# Varying a nanobody against an HNH nuclease domain protein

An aspartate on a surface loop marked this binding site, with an arginine and a serine of the starting nanobody both reaching toward it. Nearby lay a patch of helical leucine and valine side chains. The target was an HNH nuclease domain-containing protein from Actinomycetota.

Target sequence: MTTAGPRRAPRAERLRLAVERDGARCVWCGRAFGPLVPPTRDHLVPRVKGGPSWLENEVPACRRCNAERGHRGVVEWLEECGRRGWDPDAGAVERALDALEEAIAERGGQRRARAYVASQQRRLRR

Starting nanobody: QVQLQESGGGLVQAGGSLRLSCTTSGRTFGIFSMSWFRQAPGEEREFVGAIRLSAGSTYYADSVKGRFTISRDNAKNTFYLQMNSLKTEDTAVYYCAAGLSGFDFSSPGAVRYWGQGTQVTVSS

Predicted starting complex, target first:
């Protein structure tokens, strides 16, 4: 039995799946998605840090938060979201890191991303 | 690791008031909501109310709305449940809870840390 479907889905389908998984709100600021706040896919592990283009590495985020986060680490950005008085979902982010860790273990490789995930998981639970 | 310590439970006559306290200690990073749940004998744990830690907005279950008030004192790391006009149906163990979401806080499954609970008994 193959598990390749959602991971290999086109970009638009992965966005829909991420919203179904995590809810119809930006995980960083908490704003509900709608015509004025459309969803985007934000990479947990940035591509420049070795993050794969997998559903497990993508969370729903508004365009503003996706752009403003840039390449910041997950915990660093969550701290900033808190300082701004926003309503992030740190639980959804933690679950996404856990799912990405499991996906990396199943598929192998991704050494930089694996190290990044482990570091962020430790910091988030500290 | 976050520890939650409840206090203020006890026996009170119907129509009376009690104030429960929940003190947080330890590292609180990642906590974006605090809530109260309760569990009566033979029943499942039910949501009572919550406060978002960012904006301070509060939310209540319909069964307690207008009678219970949540507040906090950030200087003391303490979060309160003021219970007025108590009814015998409010008898339960009350739990303080901390969640990692600023918007998904009314389900027991969303709770990351639980207190040990404090008994509230309302006699007629």
């Amino acid at each position: 039995m193959t598990t390749a479907g959602p991971r290999r889905a086109p970009r638009a389908e992965r966005l829909r799946l991420a919203v179904e998984r995590d809810g119809a709100r930006c995980v960083w600021c908490g704003r509900a998605f709608g015509p004025l706040v459309p969803p985007t896919r934000d990479h947990l592990v940035p591509r420049v840090k070795g993050g794969p283009s997998w559903l497990e590495n993508e969370v729903p985020a508004c365009r503003r938060c996706n752009a403003e986060r840039g390449h910041r680490g997950v915990v660093e950005w969550l701290e900033e979201c808190g300082r701004r008085g926003w309503d992030p979902d740190a639980g959804a982010v933690e679950r996404a890191l856990d799912a990405l860790e499991e996906a990396i273990a199943e598929r192998g490789g991704q050494r930089r991303a694996r190290a990044y995930v482990a570091s962020q998981q430790r910091r988030l639970r500290r | 690791q976050v520890q939650l310590q409840e206090s203020g439970g006890g026996l009170v006559q119907a129509g009376g008031s009690l104030r429960l306290s929940c003190t947080t200690s330890g590292r609180t990073f990642g906590i974006f909501s605090m809530s109260w749940f309760r569990q009566a004998p033979g029943e499942e744990r039910e949501f009572v109310g919550a406060i978002r830690l960012s904006a301070g907005s509060t939310y209540y279950a319909d069964s307690v709305k207008g009678r219970f008030t949540i507040s906090r004192d950030n200087a003391k790391n303490t979060f309160y449940l003021q219970m007025n006009s108590l009814k015998t149906e409010d008898t339960a163990v009350y739990y303080c809870a901390a969640g990692l979401s600023g918007f998904d806080f009314s389900s027991p499954g969303a709770v990351r840390y639980w207190g040990q609970g404090t008994q509230v008994t309302v006699s007629s």

All structures and binding effects here were computed, so they are plausible estimates rather than measurements. Residues are numbered sequentially along each chain, not by an antibody scheme. Each variant carried one replacement in the nanobody and was compared with the template, the best design up to that point.

## 1. Phe103→Ser

In the binder's third binding loop, CDR3, Phe103 rested against target Arg25, Gly30 and Asp89. Serine left predicted binding about level, and the template was retained. Ser103 only grazed Arg25, but binder Arg27 gained a hydrogen bond to the target's Arg123 backbone, and binder Arg52 no longer sat near the like-charged Arg25. These changes may have offset the lost packing.

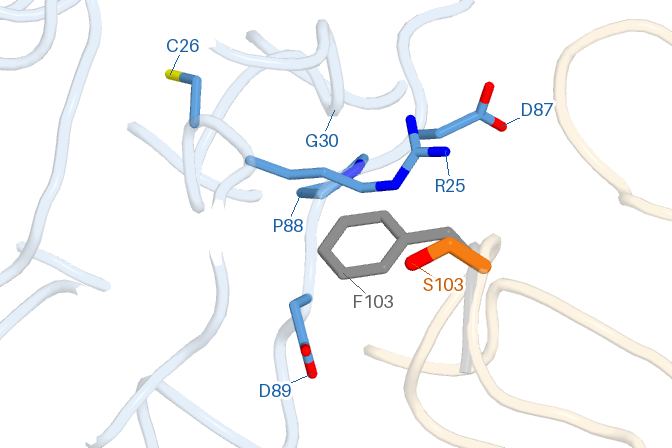
Phe103→Ser near target Arg25, Gly30 and Asp89, with the old side chain gray, the new one orange and target residues blue. In every panel, a dashed line is a polar contact in that particular model; some don't hold up in repeat predictions, and the text doesn't count them.

## 2. Phe32→Trp

Phe32 of CDR1 lay against target Pro88 and Ala90. The tryptophan variant was a poorer predicted binder. It could not be placed reliably, so crowding by the larger ring is only a possible explanation.

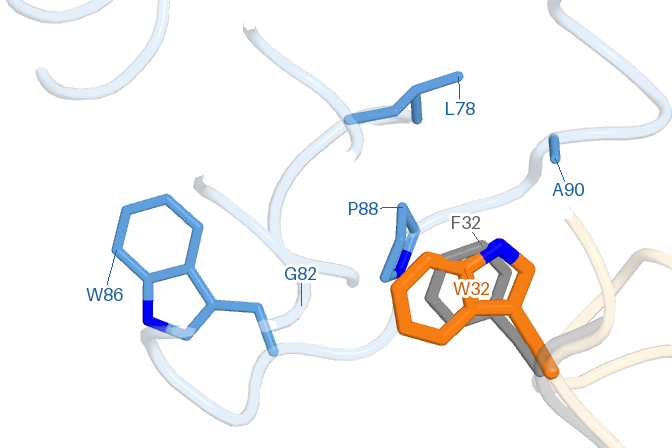
Phe32→Trp beside target Gly82, Pro88 and Ala90.

## 3. Ser101→Tyr

Ser101 of CDR3 touched target Asp89 and hydrogen-bonded to it. Tyrosine brought a large predicted loss. No dependable binding arrangement emerged, perhaps because a bulky ring did not fit where the two backbones ran close together.

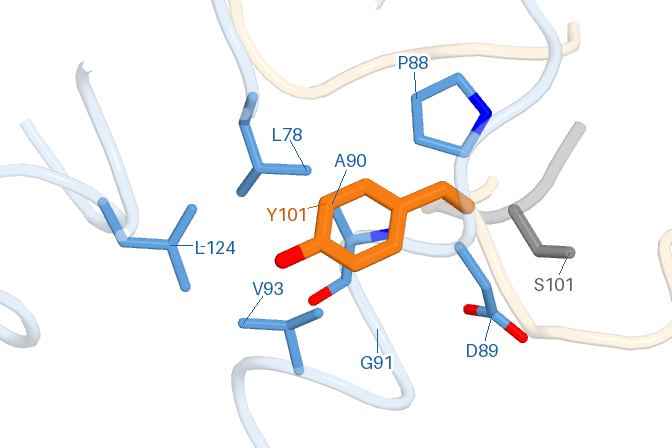
Ser101→Tyr laid onto the template's pose, near target Pro88, Asp89 and Ala90.

## 4. Phe32→Ala

This replacement removed the binder ring that met target Pro88 and Ala90. The variant was far inferior by the score. Its position on the target was uncertain, but a methyl group presumably covered too little of that surface.

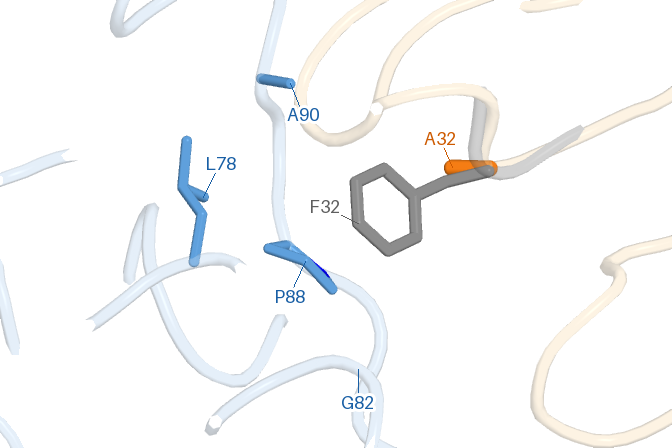
Phe32→Ala laid onto the template's pose, with target Leu78, Gly82, Pro88 and Ala90.

## 5. Arg27→Trp

Arg27 of CDR1 leaned on Arg126, the target's last residue. Tryptophan was predicted to destabilize the complex. With no trustworthy placement, the cause remained open, though a flexible, polar side chain may suit a chain end better than a rigid ring.

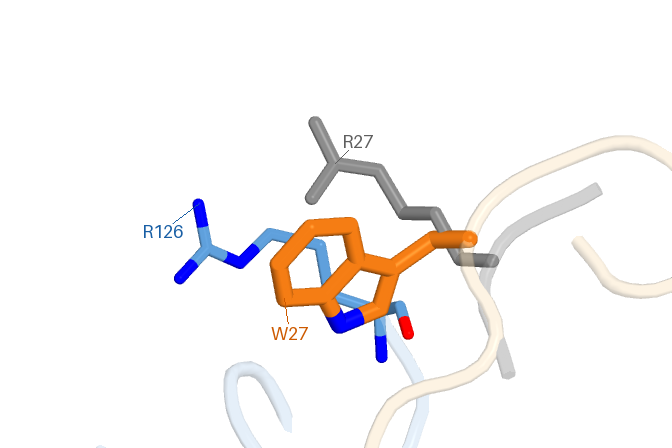
Arg27→Trp next to target Arg126.

## 6. Phe103→Glu

An acid took the place of the CDR3 ring that contacted target Arg25, Gly30 and Asp89. The result was a much poorer predicted binder, without a well-defined pose. Repulsion from target Asp87 and Asp89 may have outweighed any attraction to Arg25.

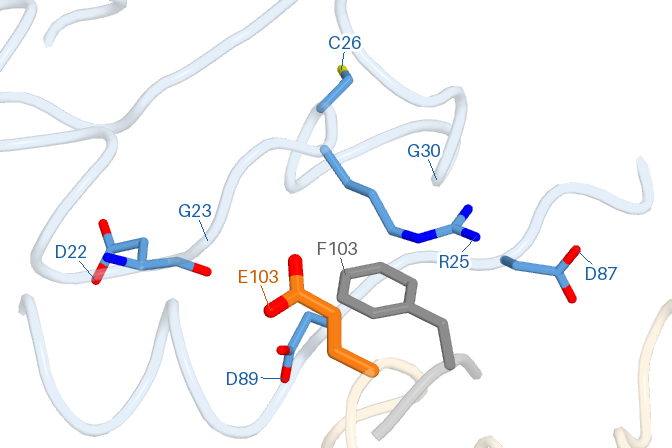
Phe103→Glu laid onto the template's pose, among target Arg25, Asp87 and Asp89.

## 7. Gly30→Phe

The binder's own Gly30, in CDR1, only brushed target Ala90. Phenylalanine gave a predicted gain, and this variant became the template. The ring settled against target Val75, Leu78, Glu79 and Leu124, taking over the valine and both leucines from binder Phe29, while binder Phe103 added contact with target Asp87. Position 30 probably offered a better approach to this largely hydrophobic patch.

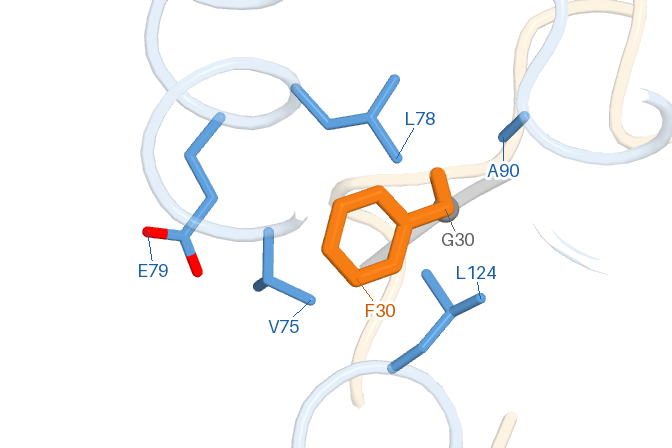
Gly30→Phe with target Val75, Leu78, Glu79 and Leu124.

## 8. Phe32→Arg

In the new template, binder Phe32 touched target Gly82, Pro88 and Ala90. Arginine was roughly equal by the score and was not carried forward. It formed a salt bridge with target Asp87 and a hydrogen bond to the Trp86 backbone, and binder Phe29 reached Gly82. These contacts plausibly compensated for the missing ring and a lost backbone hydrogen bond between binder Leu100 and target Gly91.

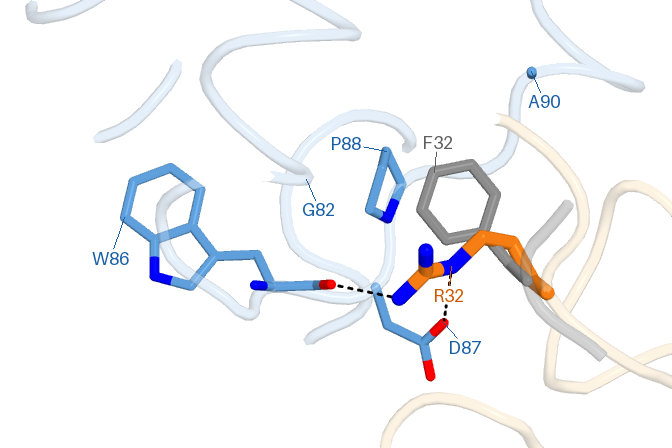
Phe32→Arg near target Trp86, Asp87 and Pro88.

## 9. Phe29→Tyr

Phe29 of CDR1 now made only glancing contact with target Glu79. Adding a hydroxyl produced a predicted loss. Tyr29 actually lay more fully against Glu79, so the contacts did not explain the result.

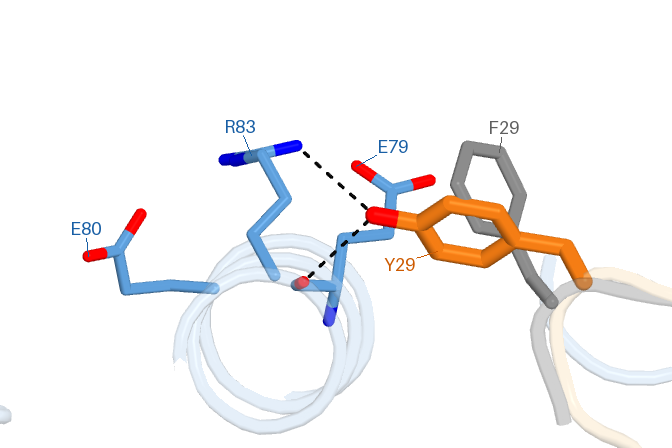
Phe29→Tyr beside target Glu79, Glu80 and Arg83.

## 10. Phe103→Leu

Binder Phe103 sat against target Arg25, Gly30 and Asp87. The leucine variant was inferior by the score. It kept those neighbors, but binder Leu100 lost its backbone hydrogen bond to target Gly91. A branched side chain may have seated CDR3 less well, although the earlier tolerance of serine argued against a strict need for a ring.

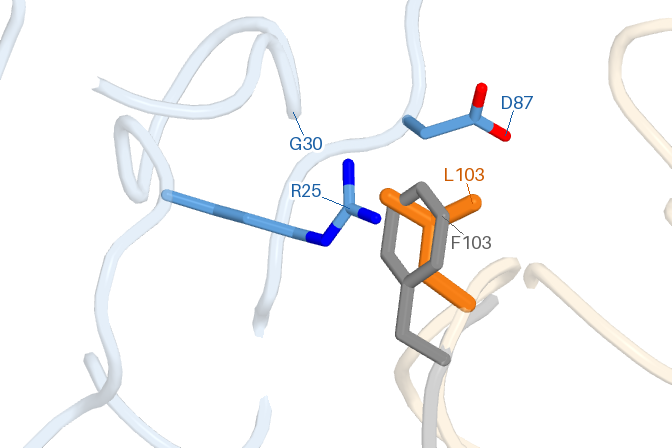
Phe103→Leu with target Arg25, Gly30 and Asp87.

## 11. Arg52→Lys

Arg52 of CDR2 formed a salt bridge with target Asp87. Lysine made a poorer predicted binder. The bridge survived, but the nanobody shifted: its Phe30 left target Leu78, Glu79 and Leu124 for Gly82 and Arg83, and its Ile31 met Leu78. Keeping the bridge with a shorter side chain may have pulled CDR1 out of position.

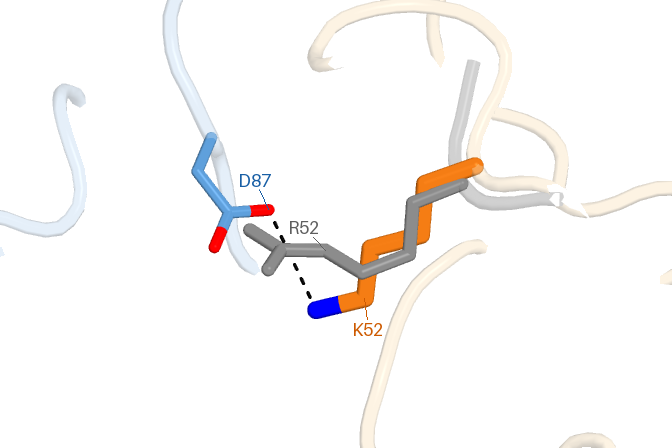
Arg52→Lys at target Asp87, with the old binder laid onto the new pose.

## 12. Phe30→Trp

Binder Phe30 covered target Val75, Leu78, Glu79 and Leu124. Enlarging the ring was predicted to destabilize the complex. Trp30 retained these partners and even added a hydrogen bond to the Leu124 backbone. The contacts offered no clear reason for the loss, though the fit may have been strained.

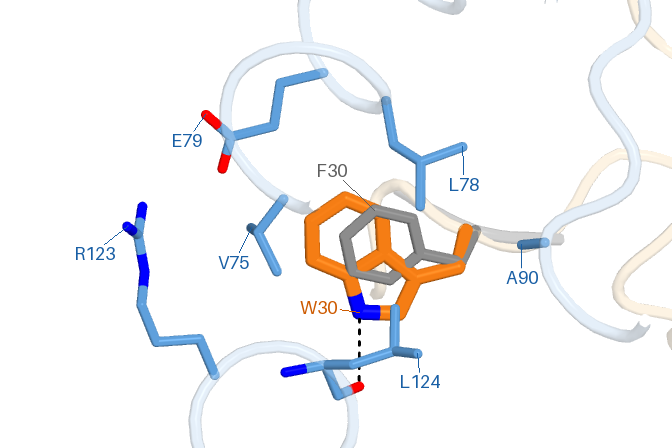
Phe30→Trp among target Val75, Leu78, Glu79 and Leu124.

## 13. Phe32→His

Histidine replaced the CDR1 ring lying on target Gly82, Pro88 and Ala90. A predicted loss followed. His32 kept only Pro88, while binder Ser54 gained contact with target Asp87. The smaller, more polar ring seemingly gave up packing without making the compensating bonds that arginine had.

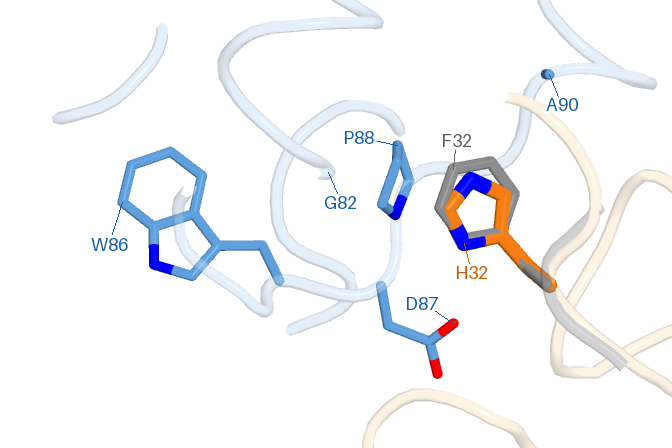
Phe32→His near target Gly82, Pro88 and Ala90.

## 14. Ser101→Gly

In this template, binder Ser101 merely skimmed target Pro88 and Asp89. Glycine was far inferior by the score. Those light contacts persisted, but binder Phe103 came away from target Asp87. Since glycine frees the backbone, serine may have been helping CDR3 hold its shape while taking up little room.

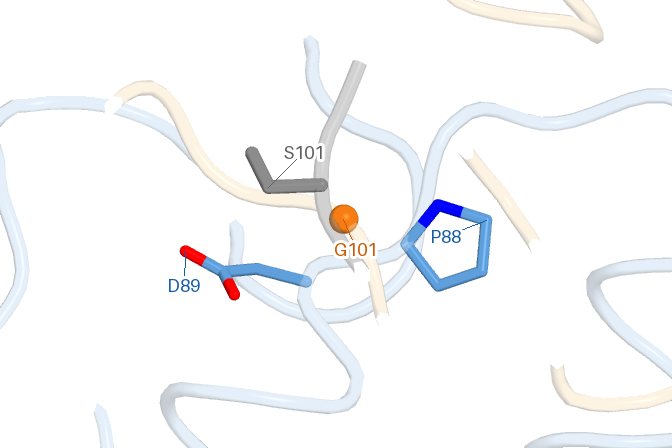
Ser101→Gly beside target Pro88 and Asp89.

## 15. Phe103→Gly

This replacement removed the whole binder side chain that met target Arg25, Gly30 and Asp87. It was predicted to destabilize the complex greatly. Gly103 made no lasting contact, binder Leu100 lost its backbone bond to target Gly91, and binder Phe30 parted from target Glu79. Because serine had been tolerated, albeit in an earlier template, loop flexibility probably added to the cost of lost packing.

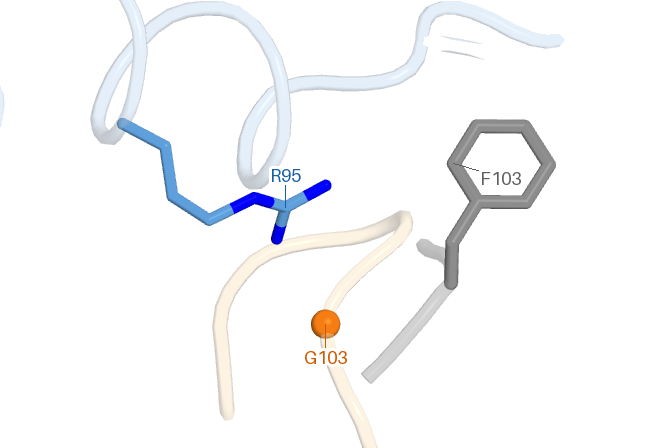
Phe103→Gly with target Arg95, the old binder laid onto the new pose.

## 16. Phe29→Leu

Binder Phe29 was still just within reach of target Glu79. The leucine variant was superior by the score and became the template. Leu29 nestled against Glu79, but so had tyrosine, so that contact alone could not account for the gain. A smaller, nonaromatic side chain may have fitted better beside binder Phe30.

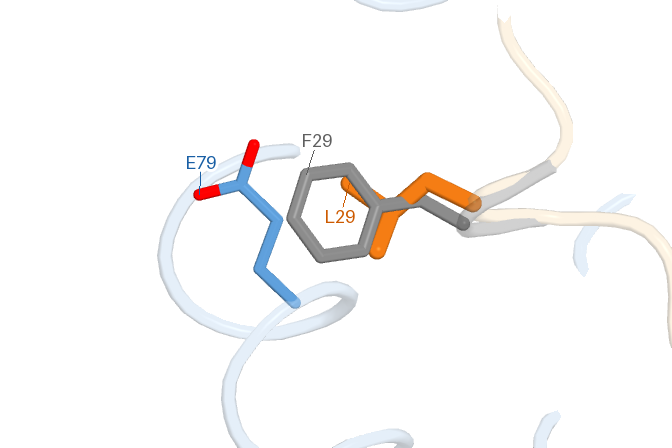
Phe29→Leu next to target Glu79.

## 17. Ala55→Asp

Ala55 of CDR2 had no consistent contact with the target. Aspartate yielded a better predicted binder and was kept. It too stayed clear of the target. Binder Arg52 exchanged its salt bridge with target Asp87 for simple packing, and binder Phe30 lost contact with target Ala90. These changes did not explain the gain, which may have arisen indirectly within CDR2.

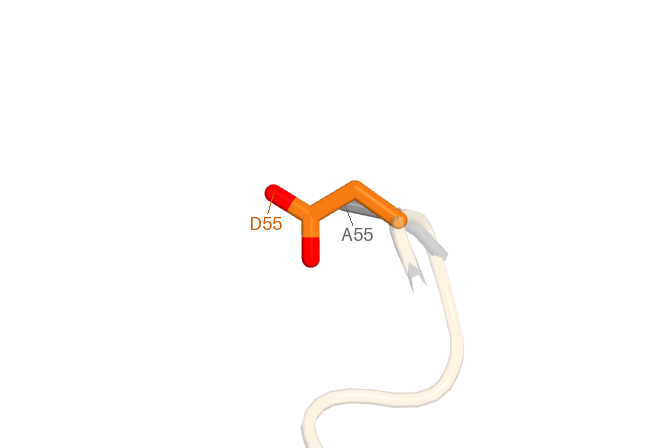
Ala55→Asp, with no target residue close enough to be drawn.

## The final design and what the target wants

The best design combined Gly30→Phe, Phe29→Leu and Ala55→Asp. It was a far better predicted binder than the start, with a confidently modelled interface.

Final nanobody: QVQLQESGGGLVQAGGSLRLSCTTSGRTLFIFSMSWFRQAPGEEREFVGAIRLSDGSTYYADSVKGRFTISRDNAKNTFYLQMNSLKTEDTAVYYCAAGLSGFDFSSPGAVRYWGQGTQVTVSS

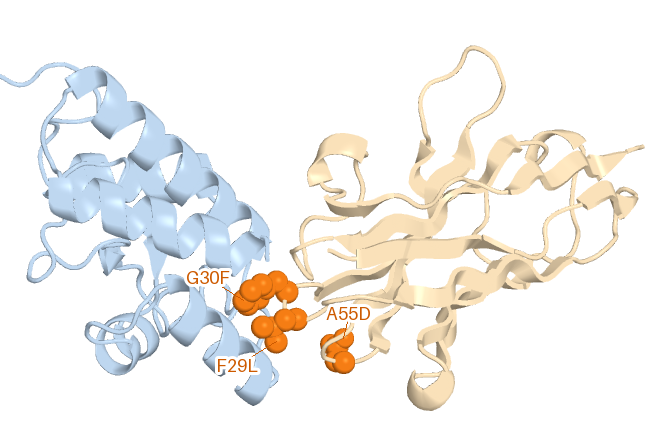
The final complex, with the target pale blue, the binder pale orange and side chains that differ from the start as orange spheres.

In CDR1, the predictions favored phenylalanine at position 30 against target Val75, Leu78 and Leu124, with leucine at 29 beside target Glu79. Phe32 suited target Gly82 and Pro88, although arginine did about as well through polar bonds. Binder Arg27 ended up forming a salt bridge with Glu79 and hydrogen bonds to the target backbone at Arg123 and Arg126.

Around target Asp87, the predictions favored arginine at binder position 52, a small serine at 101 and phenylalanine at 103, where serine also passed in the starting design. Aspartate was preferred to alanine at 55, outside the contact surface. Other modelled links were never varied: binder Ser54 to target Asp87, the binder's Leu100 backbone to target Ala90 and Gly91, and binder Arg112 to target Glu94.

In the binder, the predictions argued against tryptophan at 27, 30 or 32, tyrosine at 29 or 101, histidine at 32, lysine at 52 and leucine at 103. The heaviest predicted costs came from glycine at 101 or 103, the bulky ring at 101, an acid at 103, and trimming position 32 to alanine.